# A nanobody against a YceI family protein

The target is a YceI family protein from Polyangium, and the sequence shown may be one domain of it. The binder is a nanobody (VHH) of 121 residues.

Target sequence: MRTWMLSLFALVVPLGCAVPSNFPSQEELYDEPRDYNRFAVFSHGREVIGGQVNAGGVLGLDVNLGRYTDADDHALRGRVYGRLVDMRIEGDRVRGLASSLPFELAIAREERVVTARGLVYGRNVEVALSDERARVVLGPCELDLGRRGPVYVGRKRCDGRWQPEEVELQVGRGLSTWSDAERLSALSLMLFMD

Starting nanobody: QVQLVESGGGLVQAGGSLRLSCAASGFTFSNYVMGWYRQAPGKQRELVAAIFTDGDGVYADFVKGRFTISRGNAKNTVYLQMNSLSVEDTAVYYCATIGSDYSKSDPQTYWGQGTQVTVSS

A model of the two together, with the target as the first chain:
Amino acid sequence: MRTWMLSLFALVVPLGCAVPSNFPSQEELYDEPRDYNRFAVFSHGREVIGGQVNAGGVLGLDVNLGRYTDADDHALRGRVYGRLVDMRIEGDRVRGLASSLPFELAIAREERVVTARGLVYGRNVEVALSDERARVVLGPCELDLGRRGPVYVGRKRCDGRWQPEEVELQVGRGLSTWSDAERLSALSLMLFMD
Amino acid sequence: QVQLVESGGGLVQAGGSLRLSCAASGFTFSNYVMGWYRQAPGKQRELVAAIFTDGDGVYADFVKGRFTISRGNAKNTVYLQMNSLSVEDTAVYYCATIGSDYSKSDPQTYWGQGTQVTVSS
């Protein structure tokens, strides 16, 4: 039944062809831009953390992360899951404190895959992100998400055992102005919190 | 066997200084992020400072500006220079490894026995 409701109105207006005179005050217009500007994690269909993302940062549920891009102050600072984060970015290296624990990521890009390796929340982490896949290894757990339309979806496996929790990650186009180091740092902070 | 042995604690007047040392053995010291933690009676153990393998350090907000972490990889030793000490710095200070060789599936944290720092008014 829900799919039928979507079909009734989704066929009327092509994407990207909206006429301003018919569209200016509709909530759907604002929802479309917000969909492009969200960075969020869902578990069992409920948003766990996430918000609107732009050049200045991510602001929303359990995240208030500011992006500082001055030549002498390249950093991510704020709160993630209510915990202080303060991280300095120097090229492809990120270092600082997250939740009162040392944070470090070394970032590398090979063609269309970006990887990060280091220390997040006191644990060894590996991250790989591409247009098709998002994979995170954090301690004994691995999260392997495949692209499904505008989102990444998958499940966590810890010590070889699949968890019942289905995870969805929204990586909005508002992150397109962010560097690899900034994106993978925010991703690693938001995907896992003990 | 991995060993972390702290030294340099003691009694000091407020405003004074101490230098803590942690001698490490039984692992490839230069490959580990090292840290100093402290625990006051009735409180949780908390990070004071950490030092990355290349000698770059990070500090908890409450100690920034007063303490300096450093390492001598040739001596397998990590140091904490503590200046402008106050009564609130009184605690047992522990040396620890942070993270592990990420080629292994089980990260291991090794702790020293701790060294007492007491700051009198």
């Amino acid at each position: 039944m829900r799919t039928w409701m979507l079909s009734l109105f989704a066929l009327v207006v092509p994407l990207g062809c909206a006429v301003p005179s018919n569209f200016p005050s509709q909530e759907e217009l604002y929802d479309e831009p917000r969909d492009y500007n969200r960075f969020a994690v869902f578990s069992h269909g409920r948003e766990v953390i996430g918000g609107q993302v732009n050049a200045g940062g991510v602001l929303g549920l359990d995240v208030n992360l500011g992006r500082y891009t001055d030549a002498d102050d390249h950093a991510l600072r704020g709160r993630v899951y209510g915990r202080l984060v303060d991280m300095r970015i120097e090229g492809d290296r990120v270092r600082g404190l997250a939740s009162s624990l040392p944070f470090e990521l070394a970032i590398a890009r090979e063609e269309r895959v970006v990887t990060a390796r280091g220390l997040v929340y006191g644990r060894n982490v590996e991250v790989a992100l591409s247009d098709e896949r998002a994979r995170v290894v954090l301690g004994p757990c691995e999260l392997d998400l495949g692209r499904r339309g505008p989102v990444y979806v998958g499940r966590k496996r810890c010590d070889g055992r699949w968890q019942p929790e289905e995870v969805e990650l929204q990586v909005g186009r508002g992150l397109s102005t962010w560097s690899d180091a900034e994106r993978l740092s925010a991703l690693s902070l938001m995907l896992f919190m003990d | 066997q991995v060993q972390l042995v702290e030294s340099g604690g003691g009694l000091v007047q407020a405003g004074g200084s101490l230098r803590l040392s942690c001698a490490a053995s039984g692992f490839t010291f230069s490959n580990y992020v090292m840290g100093w933690y402290r625990q006051a009676p009735g409180k949780q153990r908390e990070l004071v400072a950490a030092i990355f393998t290349d000698g770059d350090g990070v500090y908890a907000d409450f100690v920034k500006g007063r303490f300096t972490i450093s390492r001598g990889n040739a001596k397998n030793t990590v140091y904490l220079q503590m200046n402008s000490l106050s009564v609130e710095d009184t605690a047992v200070y522990y040396c620890a490894t942070i993270g592990s060789d990420y080629s292994k599936s089980d990260p291991q944290t090794y702790w020293g026995q701790g060294t007492q720092v007491t700051v009198s008014s």

The site consists of strands and adjoining loops. On the target, Gly96, Leu97 and Pro102 offer a nonpolar surface, Arg88 and Arg95 carry positive charge, and Asn124 provides an amide for hydrogen bonding. The nanobody meets them mainly through its CDR2 and CDR3 loops.

All structures and binding outcomes described here come from computation, not measurement. Numbering is sequential along each chain and follows no antibody scheme. Residues belong to the nanobody unless assigned to the target. Each step alters the running best, initially the starting design, and is compared with it.

## The CDR2 face and its neighbours

Step 1 combines V33I, F52L and P107A. Phe52 lies against the target's Arg95, Pro102, Phe103 and Glu104, while Val33 only grazes target Glu104 and Pro107 target Asn124. The variant ranks far lower and cannot be placed reliably on the target. Losing the broad aromatic face at 52 is a plausible cause, though the substitutions cannot be separated.

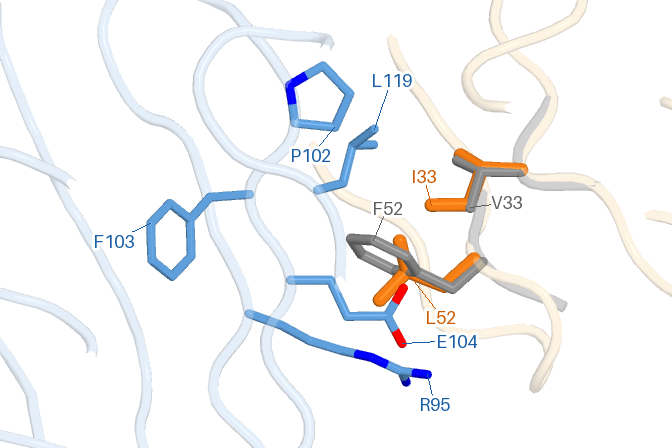
F52L and V33I laid onto the earlier design's pose, with old side chains gray, new ones orange, and target Arg95, Pro102, Phe103, Glu104 and Leu119 blue. Each close-up shows one of several predicted models, with close polar atoms joined by dashes; a bond that most other predictions lack is treated as absent in the text.

Step 2 makes V58P, S100R and Y102H. Val58 rests on target Gly96 and Leu97. Ser100 hydrogen-bonds through backbone and side chain to target Asn124, which Tyr102 brushes. Computed binding goes down, and the binding geometry becomes uncertain. Proline may distort the backbone at 58, or arginine may be too large for position 100.

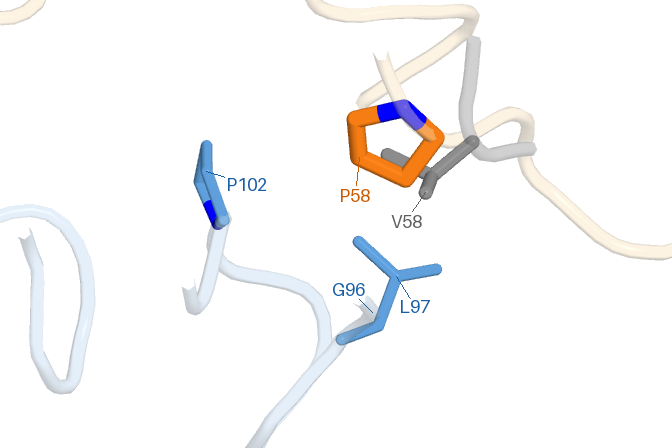
V58P beside target Gly96, Leu97 and Pro102.

Step 3 stays within CDR2, with F52A, V58Y and Y59W. Phe52 and Val58 together cover the target surface around Arg95, Leu97 and Pro102, and Tyr59 just reaches target Leu97. The predicted effect is negative, with no dependable arrangement of the complex. Alanine probably leaves a gap that larger rings elsewhere cannot fill.

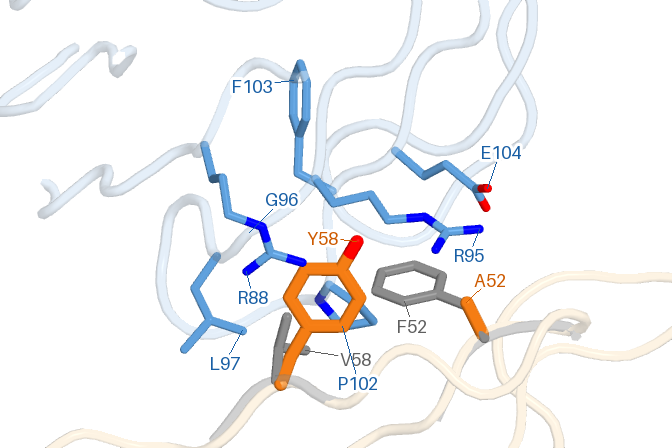
V58Y and F52A laid onto the earlier design's pose, near target Arg95, Gly96, Leu97 and Pro102.

Step 4 joins F52L to D101Y and Y102N, replacing the ring that meets target Arg95 and Pro102 along with two residues that skim target Asn124. Computed binding falls steeply, and the new contacts are unresolved. Both variants containing F52L fare badly, which suggests that leucine's hydrophobicity is no substitute for a flat ring.

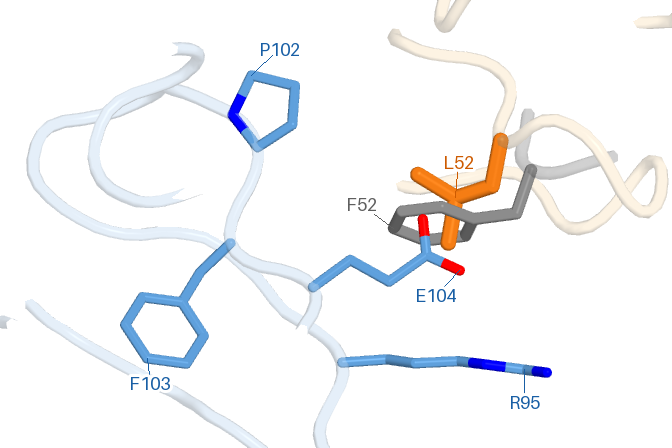
F52L with target Arg95, Pro102, Phe103 and Glu104.

Step 5 pairs D54I with Y102R. Asp54 forms a salt bridge with target Arg95, whereas Tyr102 has only its light contact with target Asn124. The pair is predicted to diminish binding greatly, and no trustworthy pose emerges. Isoleucine cannot keep the salt bridge, and an added positive charge may be unwelcome at an arginine-rich site.

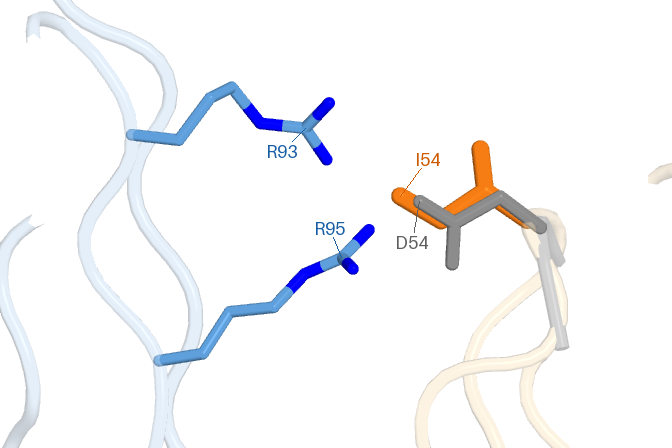
D54I laid onto the earlier design's pose, beside target Arg93 and Arg95.

Step 6 introduces V58F, where valine covers target Gly96 and Leu97, and Y102T, at the fringe of target Asn124. This design ranks lower, and its placement is uncertain. Together with step 3, it hints that an aromatic ring is too bulky at 58.

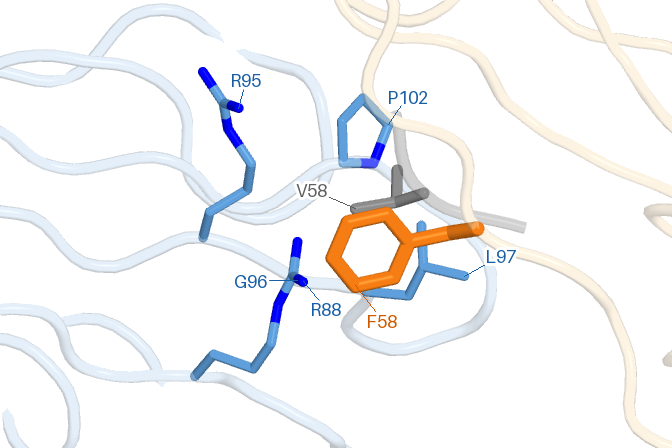
V58F among target Arg88, Arg95, Gly96, Leu97 and Pro102.

## CDR3 and the surface around target Asn124

Step 7 applies D101L and Y102W to two residues in glancing contact with target Asn124. By the model, the variant is less likely to bind, and it has no well-defined pose. Such slight original contacts do not explain the result.

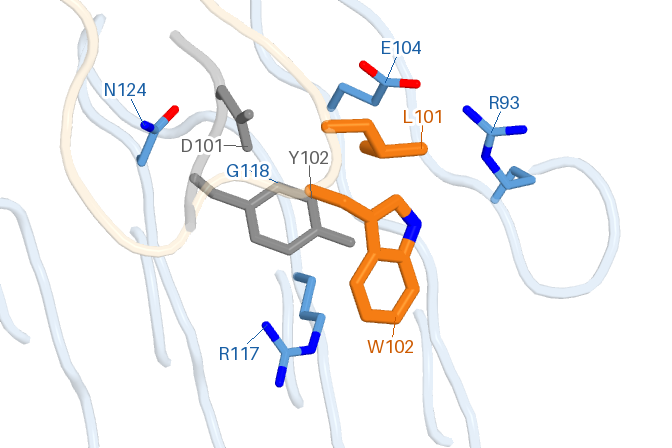
D101L and Y102W laid onto the earlier design's pose, near target Glu104, Arg117, Gly118 and Asn124.

Step 8 brings together V33P, S100D and Y102A. Ser100 hydrogen-bonds to target Asn124, while Val33 and Tyr102 lightly touch target Glu104 and Asn124, respectively. The predicted effect is negative, and the modelled complex is too uncertain to interpret. A charge at 100 could disturb the hydrogen bonding, or proline could strain CDR1.

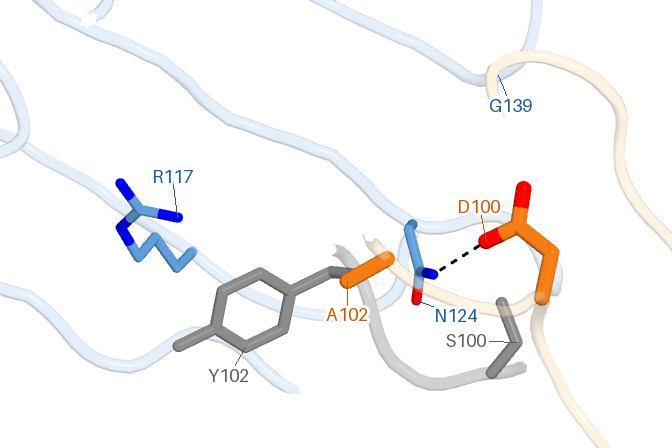
S100D and Y102A with target Arg117, Asn124 and Gly139.

Step 9 makes G57P, S100G and Y102W. Gly57 has no consistent target contact, Ser100 bonds to target Asn124, and Tyr102 grazes that same residue. The variant ranks higher and becomes the running best, carrying all three substitutions forward.

Gly100 gives up the side-chain hydrogen bond but retains the backbone one. Trp102 spreads across target Arg117, Gly118, Asn124, Val125 and Glu126, while Pro57 still has no steady partner. Glycine may let the loop present the large ring, and proline may stiffen CDR2. Y102W also appears in the lower-ranked step 7, so any benefit from it seems to depend on the accompanying changes.

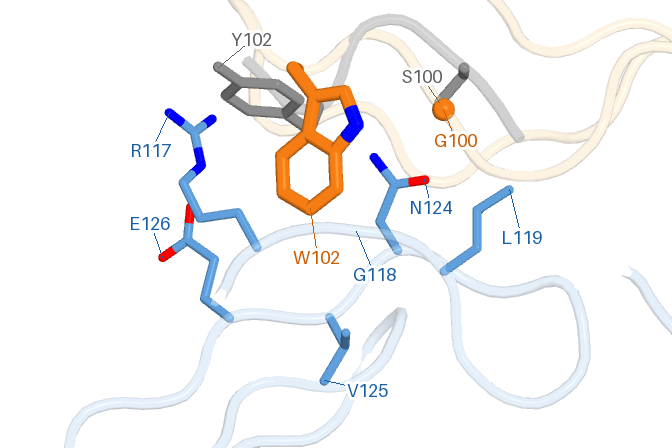
Y102W and S100G with target Arg117, Gly118, Leu119, Asn124, Val125 and Glu126.

Step 10 tests D54N and W102S, altering the salt bridge to target Arg95 and the ring lying on target Arg117 and its neighbours. Computed binding drops sharply, leaving no credible pose. Asparagine has roughly aspartate's shape without its charge, and serine covers little surface, so either loss could be responsible.

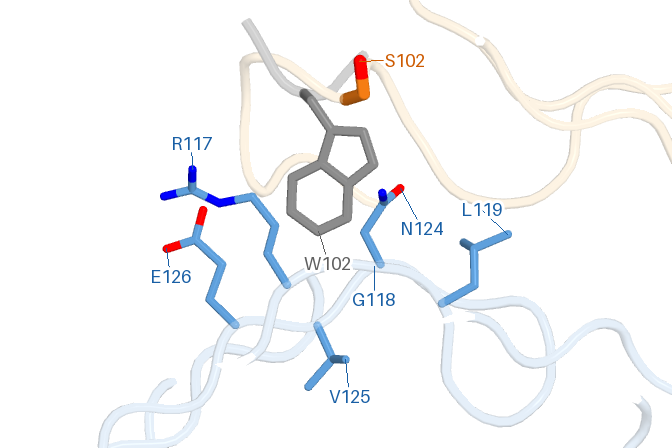
W102S facing target Arg117, Gly118, Leu119, Asn124, Val125 and Glu126.

Step 11 exchanges hydrophobic residues through F52V, I98L and W102F. Phe52 and Ile98 both contact target Pro102, and Trp102 covers the patch around target Arg117 and Asn124. The design ranks far lower, with its orientation unresolved. Shape evidently may matter as much as hydrophobicity, and the result fits the earlier losses of Phe52.

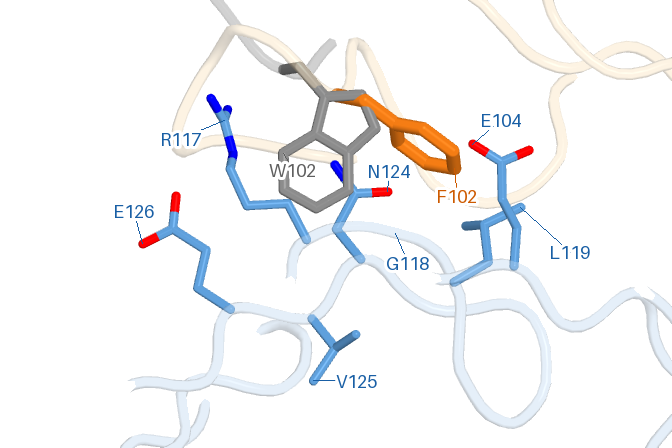
W102F laid onto the earlier design's pose, near target Glu104, Arg117, Gly118 and Asn124.

Step 12 consists of V33R, I98T and G100N. In the running best, Val33 sits against target Leu119, Ile98 meets target Pro102, and the Gly100 backbone bonds to target Asn124. The predicted effect is strongly negative, and no contacts can be assigned with confidence. Polar groups probably suit the nonpolar contacts poorly, and asparagine may crowd the loop.

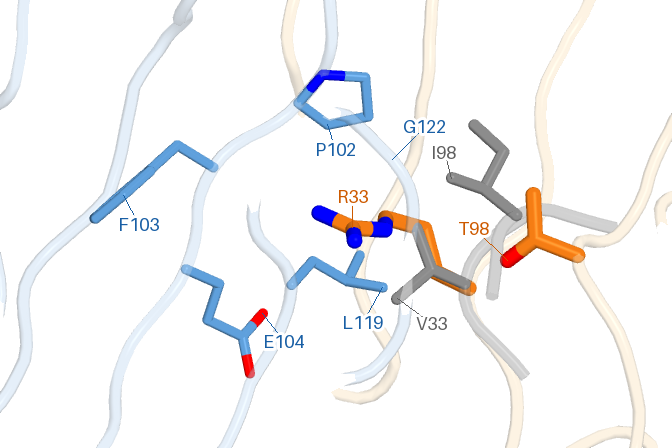
V33R and I98T laid onto the earlier design's pose, near target Pro102, Glu104 and Leu119.

## The CDR3 rim and the nonpolar centre

Step 13 moves along CDR3 with S105T and P107S. Ser105 has no lasting contact with the target, and Pro107 just reaches target Gly139. Computed binding goes up, and both substitutions enter the running best. Thr105 now brushes target Gly139 and Pro140, and Ser107 lies against target Arg123. These modest contacts may help, as may freeing the backbone from proline's constraint.

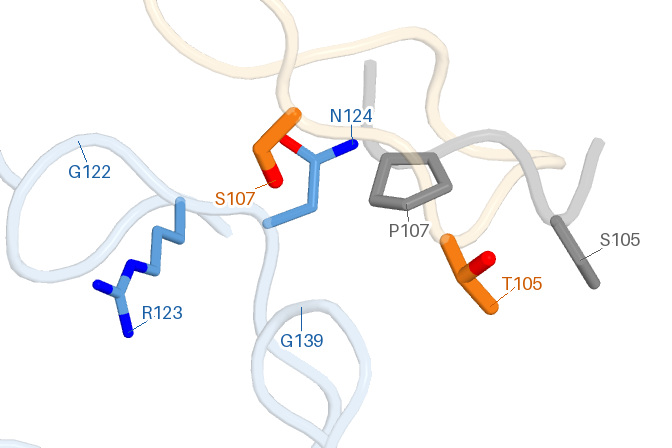
P107S and S105T with target Gly122, Arg123, Asn124 and Gly139.

Step 14 combines V58I, I98V and W102Y. Val58 rests on target Gly96 and Leu97, Ile98 on target Pro102, and Trp102 at this stage on target Glu104, Arg117 and Gly118. The combination is predicted to boost binding greatly and becomes the running best.

Ile58 and Val98 keep the same partners, one with an extra carbon and the other with one fewer. Tyr102 hydrogen-bonds to target Glu104, makes a backbone hydrogen bond with target Arg117, and lies against target Gly118 and Leu119. Elsewhere, framework Leu47 gains contact with target Pro102, and Phe52 loses contact with target Phe103.

Tyrosine hardly engages the target from this position in the starting design. A reasonable inference is that the altered surroundings now let it use both ring and hydroxyl, although the gain cannot be assigned to any one substitution.

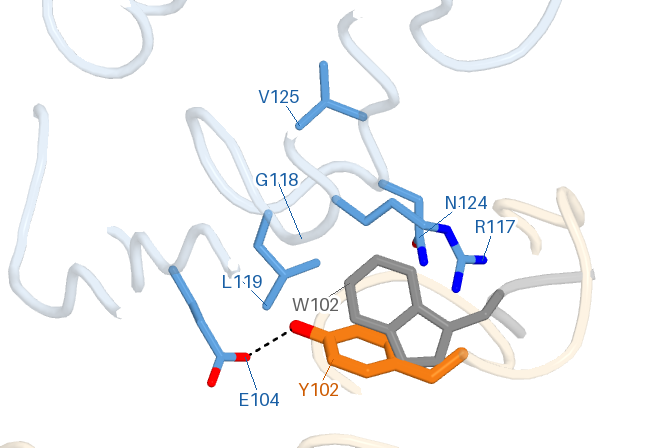
W102Y with target Glu104, Arg117, Gly118, Leu119, Asn124 and Val125.

Step 15 makes Y59F and S107Y. Tyr59 is in marginal contact with target Leu97, as Ser107 now is with target Asn124 and Gly139. Computed binding is essentially unchanged, so the running best stands. Phe59 keeps the same light touch, and Tyr107 settles against target Gly139 and Pro140. The hydroxyl at 59 and extra packing at the rim seem to matter little, unless their effects cancel.

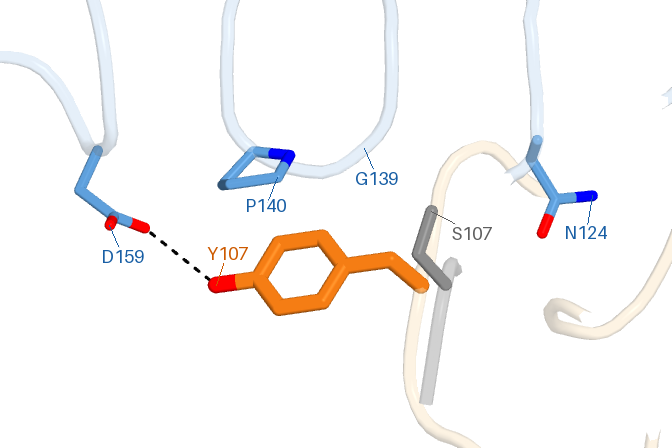
S107Y near target Asn124, Gly139, Pro140 and Asp159.

## Close packing and charge along the target strands

Step 16 pairs A50I with I58S. Ala50 sits against target Pro102, and Ile58 against target Gly96 and Leu97. By the model, the variant is much less likely to bind, and it finds no reliable placement. Isoleucine may overfill the space at 50, while serine would leave the nonpolar patch at 58 poorly covered.

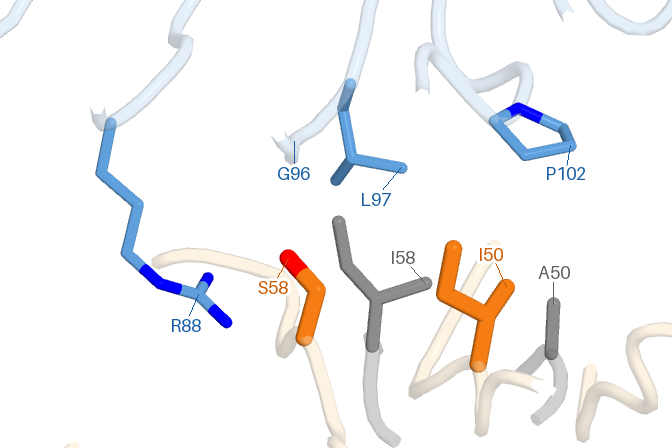
A50I and I58S with target Arg88, Gly96, Leu97 and Pro102.

Step 17 introduces D54G, D56S and Y59N. Asp54 now forms salt bridges with target Arg93 and Arg95, Asp56 both lies against and pairs with target Arg95, and Tyr59 skims target Leu97. The design ranks far lower, and its pose is in doubt. Removing the carboxylates that face these arginines is the likeliest cause, in keeping with steps 5 and 10.

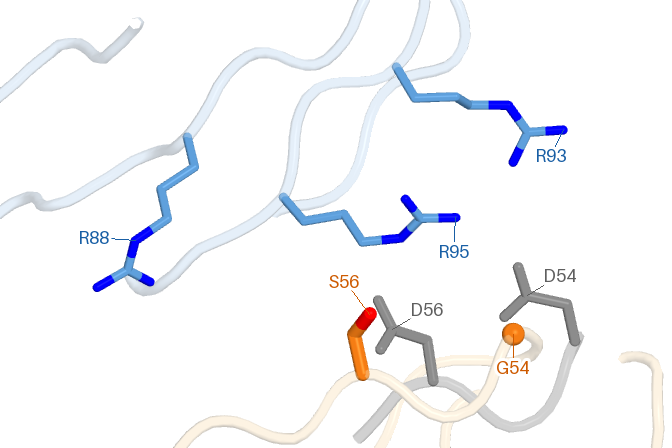
D56S and D54G opposite target Arg88, Arg93 and Arg95.

Step 18 applies I58V, G99M and D106L. Ile58 covers target Gly96 and Leu97, Gly99 shares a backbone-to-backbone hydrogen bond with target Gly122, and Asp106 grazes target Asn124. Computed binding goes down by a wide margin, with no clear geometry for the complex. A side chain at 99 may obstruct the close approach of the backbones, and valine may fill position 58 less well.

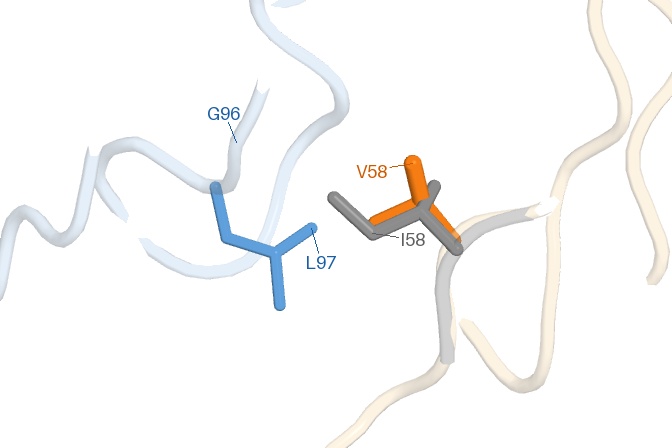
I58V laid onto the earlier design's pose, beside target Gly96 and Leu97.

## The interface as a whole

The design from step 14 is the best overall. It ranks far higher than the start and has a confidently predicted interface. It carries G57P, V58I, I98V, S100G, S105T and P107S, with position 102 back at tyrosine.

Final nanobody: QVQLVESGGGLVQAGGSLRLSCAASGFTFSNYVMGWYRQAPGKQRELVAAIFTDGDPIYADFVKGRFTISRGNAKNTVYLQMNSLSVEDTAVYYCATVGGDYSKTDSQTYWGQGTQVTVSS

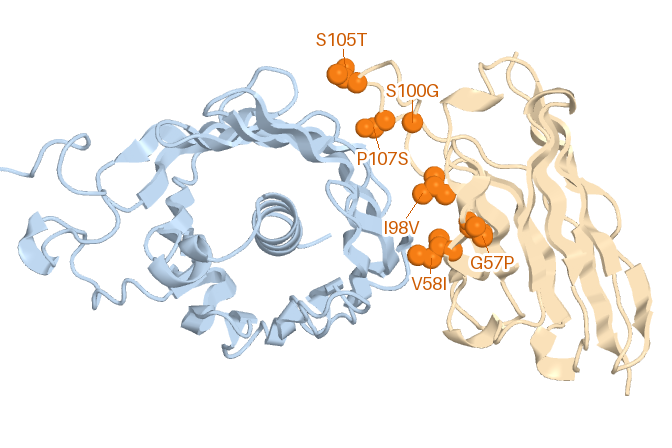
The whole final complex, with the target pale blue, the nanobody pale orange, and side chains that differ from the start as orange spheres.

Every step changes several residues, so preferences at single positions remain inferences. In CDR2, the predictions favor an aromatic Phe52 against target Arg95 and Glu104, with acidic residues at 54 and 56 facing the patch formed by target Arg93 and Arg95. The nonpolar centre appears to need closely sized side chains: Ile58 on target Gly96 and Leu97, Val33 on target Leu119, and Leu47, a small Ala50 and Val98 around target Pro102.

In CDR3, the predictions favor glycines at 99 and 100, whose backbones bond to target Gly122 and Asn124, and a tyrosine at 102 positioned to reach target Glu104 and Arg117. Position 107 looks more tolerant. The changes to avoid, by the same predictions, are removing the ring at 52, neutralizing the CDR2 aspartates, putting proline, aromatic or polar residues at 58, and adding bulk at 50, 99 or 100.